The target was a DUF370 domain-containing protein from a Clostridiaceae bacterium.

Target sequence: MDNTIFIRIGDSSVISLQRLIAIVDANSAPIRRMIQEARDRGTLIDTTYGKKTEAVLIMDSDHIILSSRDINQLNKTIDEAIKNKEEE

Starting nanobody (VHH), numbered sequentially along the chain like the target: QVQLQESGGGLVQAGGSLRLSCTTSGFLSSLALSSWFRQAPGEEREFVGAINRNGSFTDYADSVKGRFTISRDNAKNTFYLQMNSLKTEDTAVYYCAKGYAFIRGGRQRGAKYWGQGTQVTVSS

Predicted structure:
Amino acid sequence: MDNTIFIRIGDSSVISLQRLIAIVDANSAPIRRMIQEARDRGTLIDTTYGKKTEAVLIMDSDHIILSSRDINQLNKTIDEAIKNKEEE
Amino acid sequence: QVQLQESGGGLVQAGGSLRLSCTTSGFLSSLALSSWFRQAPGEEREFVGAINRNGSFTDYADSVKGRFTISRDNAKNTFYLQMNSLKTEDTAVYYCAKGYAFIRGGRQRGAKYWGQGTQVTVSS
Repeated sequence: MDNTIFIRIGDSSVISLQRLIAIVDANSAPIRRMIQEARDRGTLIDTTYGKKTEAVLIMDSDHIILSSRDINQLNKTIDEAIKNKEEE
Repeated sequence: QVQLQESGGGLVQAGGSLRLSCTTSGFLSSLALSSWFRQAPGEEREFVGAINRNGSFTDYADSVKGRFTISRDNAKNTFYLQMNSLKTEDTAVYYCAKGYAFIRGGRQRGAKYWGQGTQVTVSS
């Protein structure tokens, strides 16, 4: 846990890179059903703040996180966080 | 430096078996997703399979389902690809990978950290 890399995905939202399984494009029918199911079970975390969902992050805790940042934006944020950690 | 190291590649006859190992170090060992990819000459790297940290999630490409099995030994910071009933079309460089998957159009397209690759050659 001391080497945890935190990824900022919104103004007040961070995730652990170590627990991230997948980043999925939000514009497919299978992911829309996954979102509905997660909402029904209470495992949905919405960080879009009313903006359009562009990507879904799947966590190893079975939670999914809605992001208004797309895969490219998230990947850039992740690359920056990894670079900063490696410079420590 | 982060490192992933594949081992266990080699020459095997069709119908045979081979077990690949991937040893990780540092923070890579704490990342949730462990994956295998392969690349034949002149082709793009393709997904083979993945397993999460506790083994509750596994996924395999259709071309290897029933023949390949991914497992892990967290105490050794190692995960494995058991390849059975090998075919000549399984010949490729096999890469282990750690980190999250990129999924577009329902397919895993890549991973964050990659090993050096190990050659698997299946002869008839």

All structures and effects on binding described here were computed, not measured.

The first variant combined S56→R in the binder's CDR2 with Y100→F and F102→L in CDR3, and was predicted to bind more tightly. The starting nanobody could not be placed reliably on the target, but this one took up a defined position. Its F100 sat among the target's hydrophobic L17, L20, I21, I23 and I78, its L102 lay against target I23, I71 and N75, and its R56 formed a salt bridge with target D62. Because the substitutions came together, none could be credited alone. This variant became the working design.

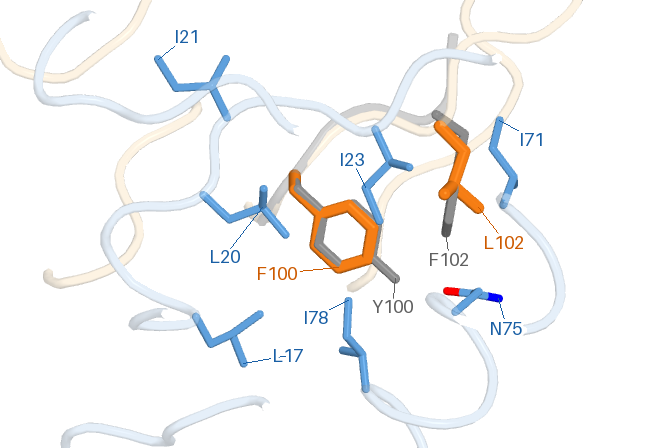
Y100→F and F102→L near target L17, I21, I23, I71 and I78, with old side chains in gray, new ones in orange and target residues in blue. Each close-up shows one of several predicted models, with close polar atoms joined by dashes; the text follows the consensus of the predictions, so the two can differ.

R56→Y, in CDR2, was predicted to weaken binding greatly. Tyrosine has no positive charge to pair with target D62, and the complex no longer had a dependable arrangement. The missing salt bridge probably contributed, though the rigid ring may also have fitted poorly. R56 was retained.

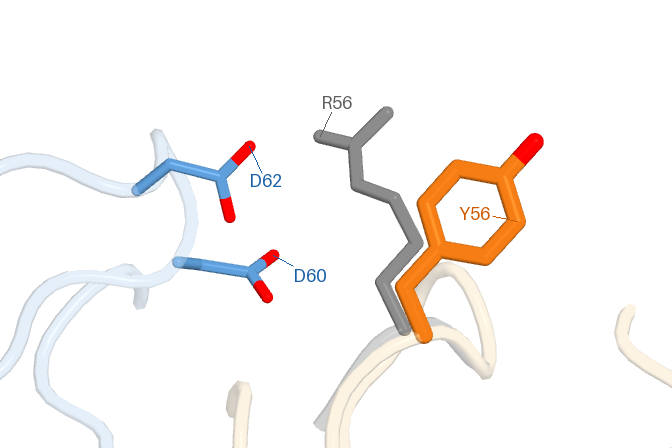
R56→Y beside target D60 and D62, with the variant overlaid on the earlier design's pose.

With K112→R in CDR3, predicted affinity increased sharply. The lysine had made a hydrogen bond to target N75 and a salt bridge with D79. Arginine kept the salt bridge and, in this model, traded the hydrogen bond for packing against target I82. Elsewhere, binder R104 gained packing against target D25, and the backbone of binder G105 formed a hydrogen bond to target S28. Arginine's longer reach and flat charged group may have let it engage an acid and a hydrophobic neighbor on the same helix. R112 joined the working design.

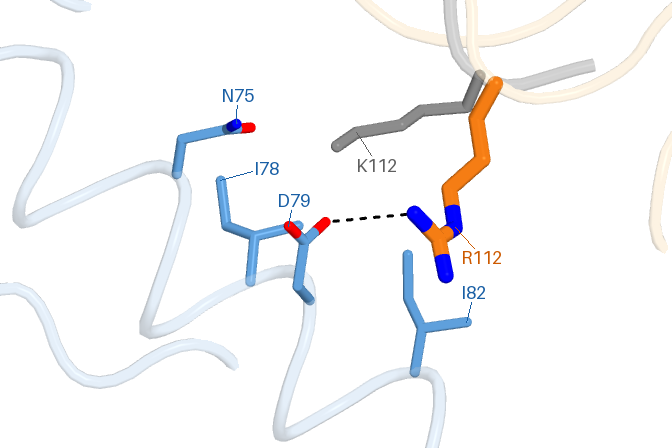
K112→R with target N75, I78, D79 and I82.

At the adjacent CDR3 position, Y113→R made predicted binding much weaker. Tyrosine had only grazed target I82, whereas arginine rested against I82 and E86 and formed a salt bridge with the latter. Binder F27 also reached target K85. However, binder A32 lost its contact with target D60, and binder N52 lost both its hydrogen bond to D60 and its packing against target I21. The new contacts seemed to come at the expense of more valuable ones elsewhere, and Y113 stayed.

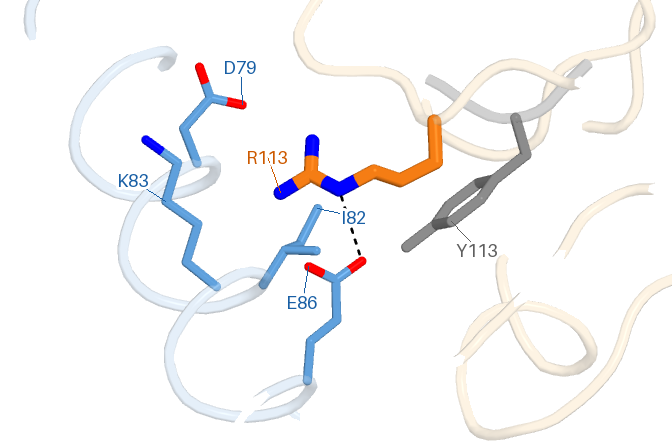
Y113→R with target D79, I82, K83 and E86.

The CDR3 substitution R104→L was predicted to impair binding severely. Leucine still lay against target D25 and I71, but could not reproduce arginine's salt bridge with D25 or its hydrogen bond to target N72. The bond from the binder's G105 backbone to target S28 disappeared too. This suggested that packing alone was not enough beside these polar target residues, and the working design kept R104.

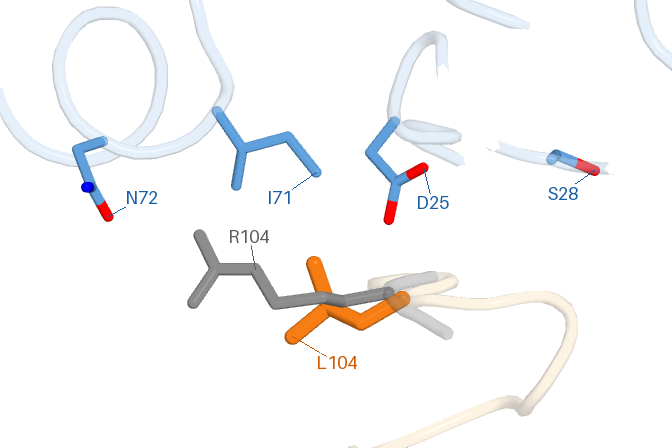
R104→L with target D25, S28, I71 and N72.

A variant carrying F27→L and L33→N in CDR1 and G105→K in CDR3 showed a large decrease in predicted affinity. In the working design, F27 touched target I5 and Q18, L33 touched target I21, and G105 bonded through its backbone to target S28. The variant had no reliable binding position. Removing a ring, making a hydrophobic contact polar or replacing a flexible glycine could each have been responsible, and none of the substitutions was kept.

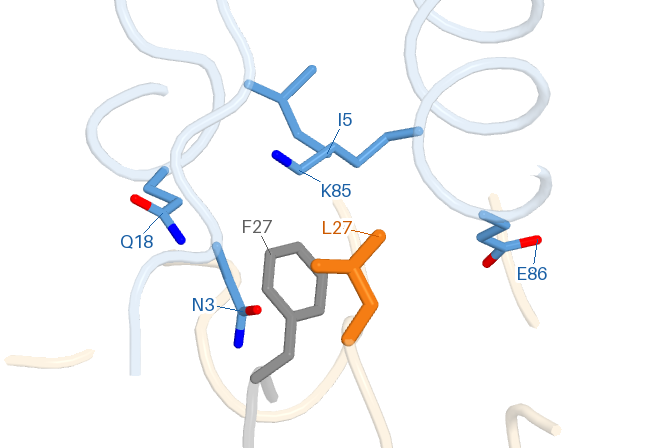
F27→L with target N3, I5, Q18, K85 and E86.

Predicted binding was far weaker after F100→I in CDR3. Phenylalanine had reached target L17, L20, I21, I23 and I78, while the isoleucine variant could not be placed with confidence. Both side chains are hydrophobic, so size and shape were the likelier issue: a shorter, branched residue probably could not span the patch as the ring did. F100 remained.

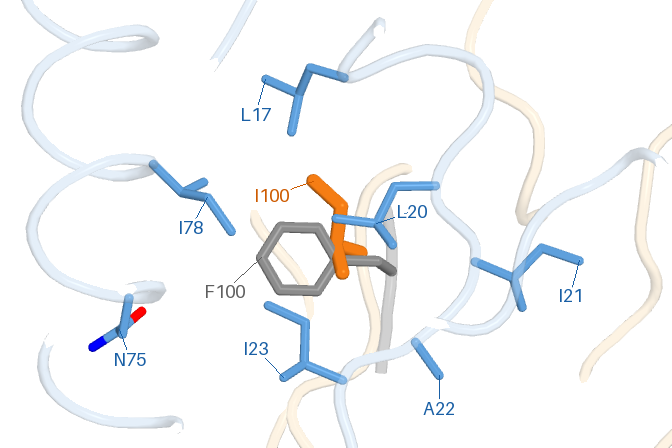
F100→I among target L17, L20, I21, I23 and I78.

The variant with A32→Y in CDR1 was predicted to bind much more weakly. Alanine had fitted against target R19 and D60 while its backbone formed a hydrogen bond with that of target Q18. With tyrosine, no convincing complex emerged. Such a close approach of the two main chains plausibly left no room for a large ring, and A32 was retained.

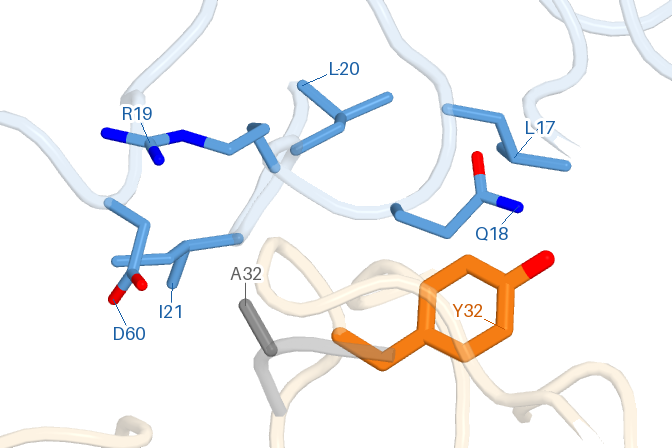
A32→Y near target Q18, R19 and D60, with the variant superimposed on the earlier design's pose.

L33→F, also in CDR1, lowered predicted affinity steeply. Leucine had rested on target I21, and the binder's position became uncertain when phenylalanine replaced it. The substitution preserved hydrophobic character, which suggested that this contact depended on leucine's particular size and shape. The working design was unchanged.

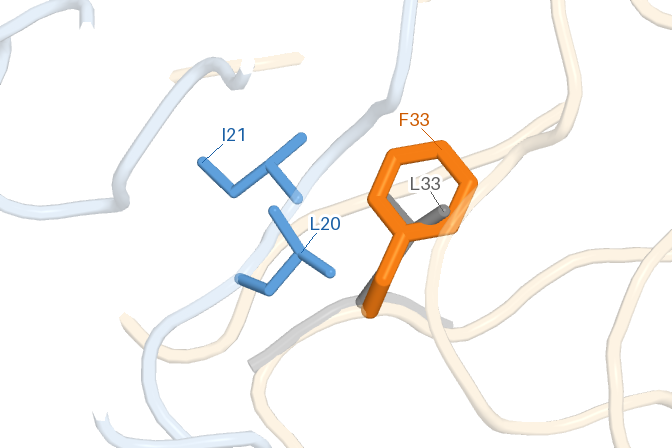
L33→F beside target L20 and I21.

In the same loop, L31→S was predicted to weaken binding markedly. Leucine had lain against target Q18, and the serine variant had no well-defined placement. Although glutamine ends in a polar group, its methylene groups offer a surface for nonpolar packing, which a small polar serine would probably cover poorly. Leucine may also have supported the loop's shape, and it was kept.

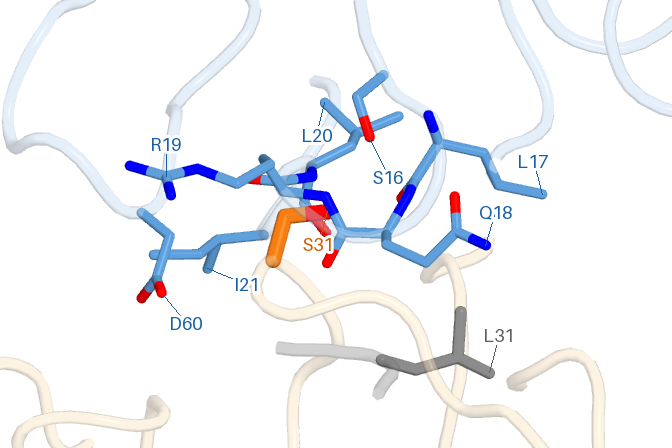
L31→S near target L17, Q18 and R19, with the variant overlaid on the earlier design's pose.

A101→L, in CDR3, was predicted to strengthen binding. Both residues made backbone hydrogen bonds with the main chain of target I21 and I23, pairing the loop with a target strand. Alanine's contact with target A22 was lost, as were the packing of binder N52 on target I21, the packing of binder R104 on target D25 and the bond from binder G105 to target S28. The contacts therefore did not explain the gain. L101 was carried into the working design.

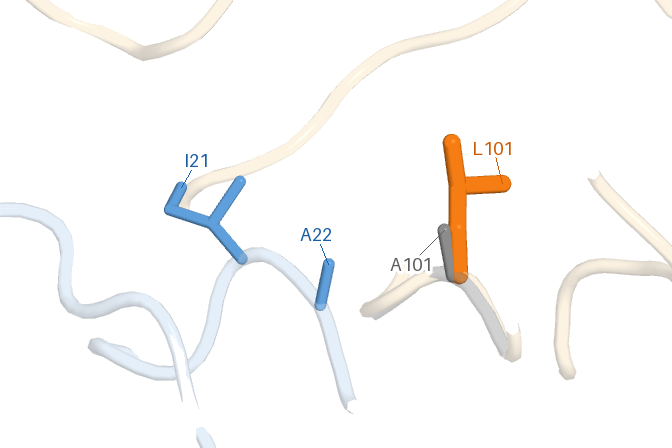
A101→L beside target I21 and A22.

F100→Y, which restored the starting residue at this CDR3 position, left predicted affinity essentially unchanged. Tyrosine occupied the same patch of target L17, L20, I21, I23 and I78 and added a hydrogen bond to target N75, to no evident advantage. Either ring appeared to serve, hinting that the first variant had owed its gain more to R56, L102 or both. The working design kept F100.

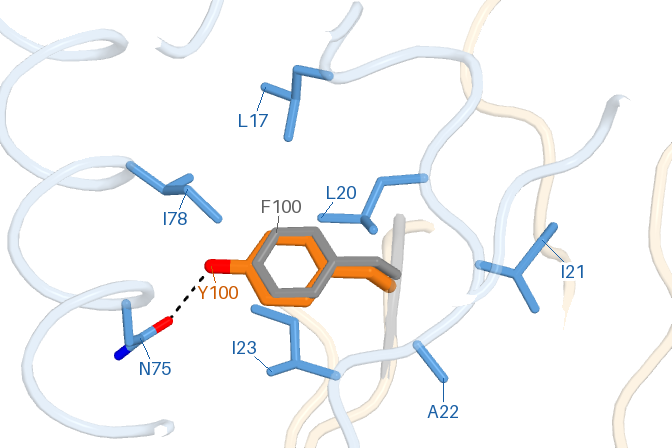
F100→Y among target L17, L20, I21, I23, N75 and I78.

With F27→E in CDR1, the nanobody was predicted to bind far more weakly. Phenylalanine had covered target I5 and Q18, whereas glutamate touched only target N3. A charged carboxylate was probably a poor replacement for a ring next to the hydrophobic I5, and F27 stayed.

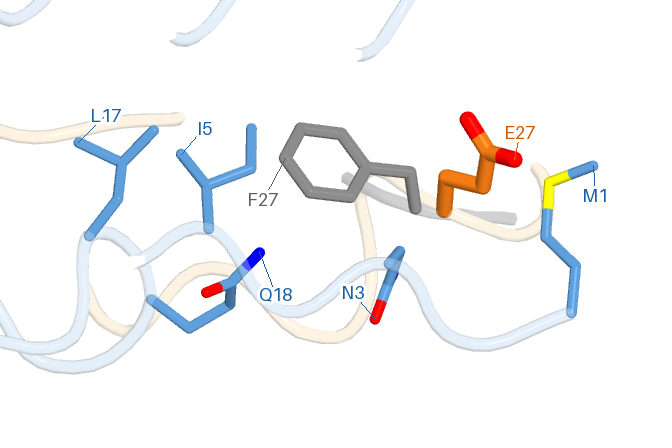
F27→E with target N3, I5 and Q18.

Combining A32→H in CDR1 with L101→W and I103→L in CDR3 was predicted to impair binding greatly. All three original residues made main-chain hydrogen bonds: A32 with target Q18, L101 with target I21 and I23, and I103 with target I23 and D25. I103 also leaned on target V24. The variant yielded no trustworthy complex. Added bulk or altered branching may have disturbed the backbone pairing, but the individual effects could not be separated, and the variant was set aside.

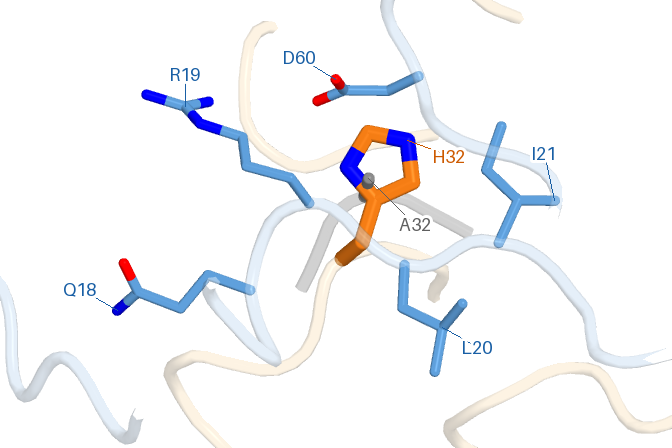
A32→H near target Q18, R19 and D60.

S30→D and L33→I in CDR1, together with R56→G in CDR2, produced a large drop in predicted affinity. Beforehand, S30 had only brushed target Q18, L33 had contacted target I21, and R56 had paired with target D62. Afterward the binder could not be positioned reliably. Glycine could not form the salt bridge and isoleucine changed the shape of a sensitive position, but the new aspartate could not be excluded as a cause. None was adopted.

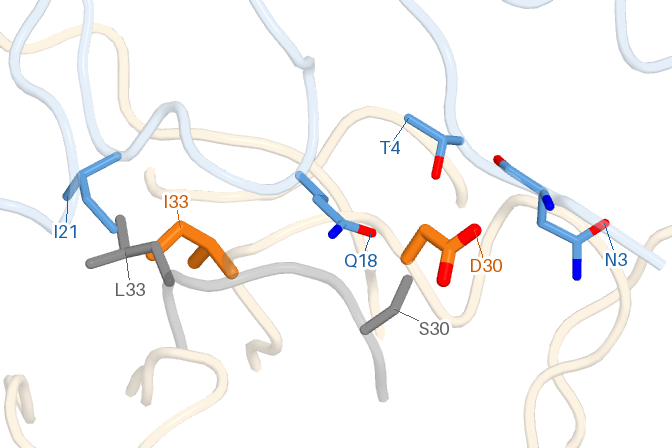
S30→D and L33→I with target N3, T4, Q18 and I21.

Reversing a CDR2 charge with R56→E made predicted binding weaker. The salt bridge with target D62 was lost, and glutamate found no consistent partner, as might be expected of one acid near another. The penalty was milder than that of tyrosine in an earlier working design, so loss of the salt bridge probably did not account for all of tyrosine's effect. R56 remained.

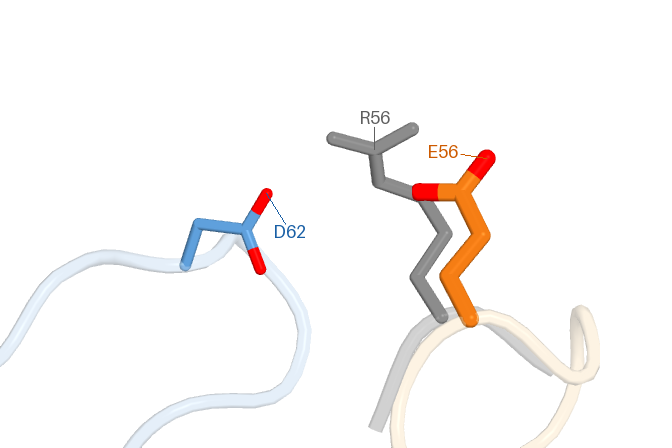
R56→E beside target D62.

Predicted affinity decreased greatly with R112→S in CDR3. In the working design at this stage, arginine made a hydrogen bond to target N75, formed a salt bridge with D79 and lay against I82. Serine made only marginal contact with N75, apparently lacking both the length and the charge to engage this helix. It was not kept.

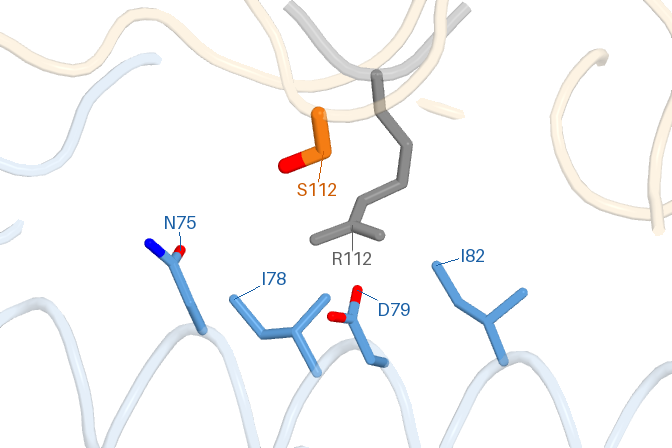
R112→S with target N75, I78, D79 and I82.

At the same position, R112→E was predicted to weaken binding severely. Where arginine had engaged target N75, D79 and I82, glutamate left the binder without a credible placement. Repulsion from D79 was a likely contributor, consistent with both lysine and arginine having paired with that acid. R112 was retained.

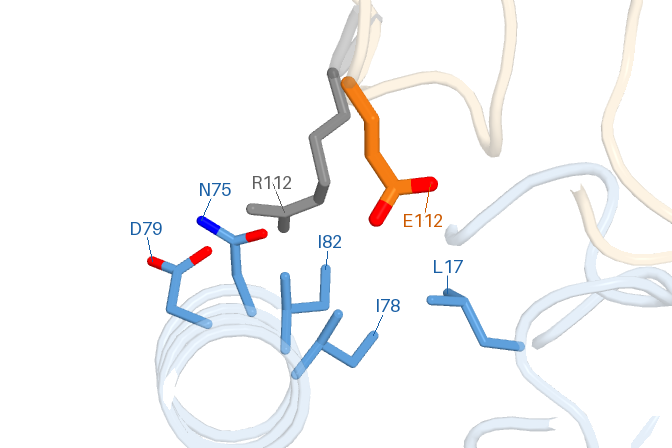
R112→E near target N75, D79 and I82, with the variant superimposed on the earlier design's pose.

The best design overall carried S56→R, Y100→F, A101→L, F102→L and K112→R. It had a confidently modelled interface and was predicted to bind far more tightly than the starting nanobody.

Final sequence: QVQLQESGGGLVQAGGSLRLSCTTSGFLSSLALSSWFRQAPGEEREFVGAINRNGRFTDYADSVKGRFTISRDNAKNTFYLQMNSLKTEDTAVYYCAKGFLLIRGGRQRGARYWGQGTQVTVSS

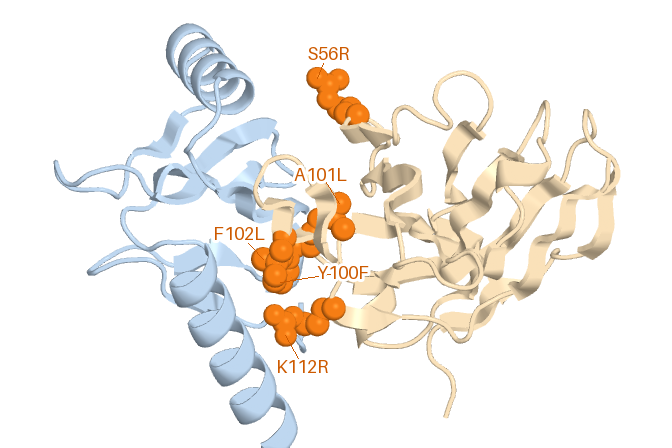
The whole final complex, with the target in pale blue, the binder in pale orange and side chains that differ from the start as orange spheres.

The predictions favored a binder whose CDR3 paired its backbone, at positions 101 and 103, with the target strand from I21 to D25. Leucine was preferred to alanine at 101, and L102 and I103 supplied hydrophobic packing, though neither of those two was varied alone. Position 100 called for an aromatic ring, phenylalanine or tyrosine, on the target's hydrophobic patch. Around this core, arginine was the best residue tried at binder positions 56, 104 and 112, near the target's acidic D62, D25 and D79, although R104 in the best design contacted target I71 and N72 without a salt bridge. In CDR1, the models favored hydrophobic F27, L31 and L33 alongside a small A32.

The changes to avoid, by these predictions, were removing or reversing those positive charges, losing the ring at 100, adding bulk at 32 or 33, and making 27 or 31 polar. An extra polar contact was no guarantee of stronger predicted binding: a new hydrogen bond at 100 made little difference, and a new salt bridge at 113 came with lost contacts elsewhere and a much lower predicted affinity.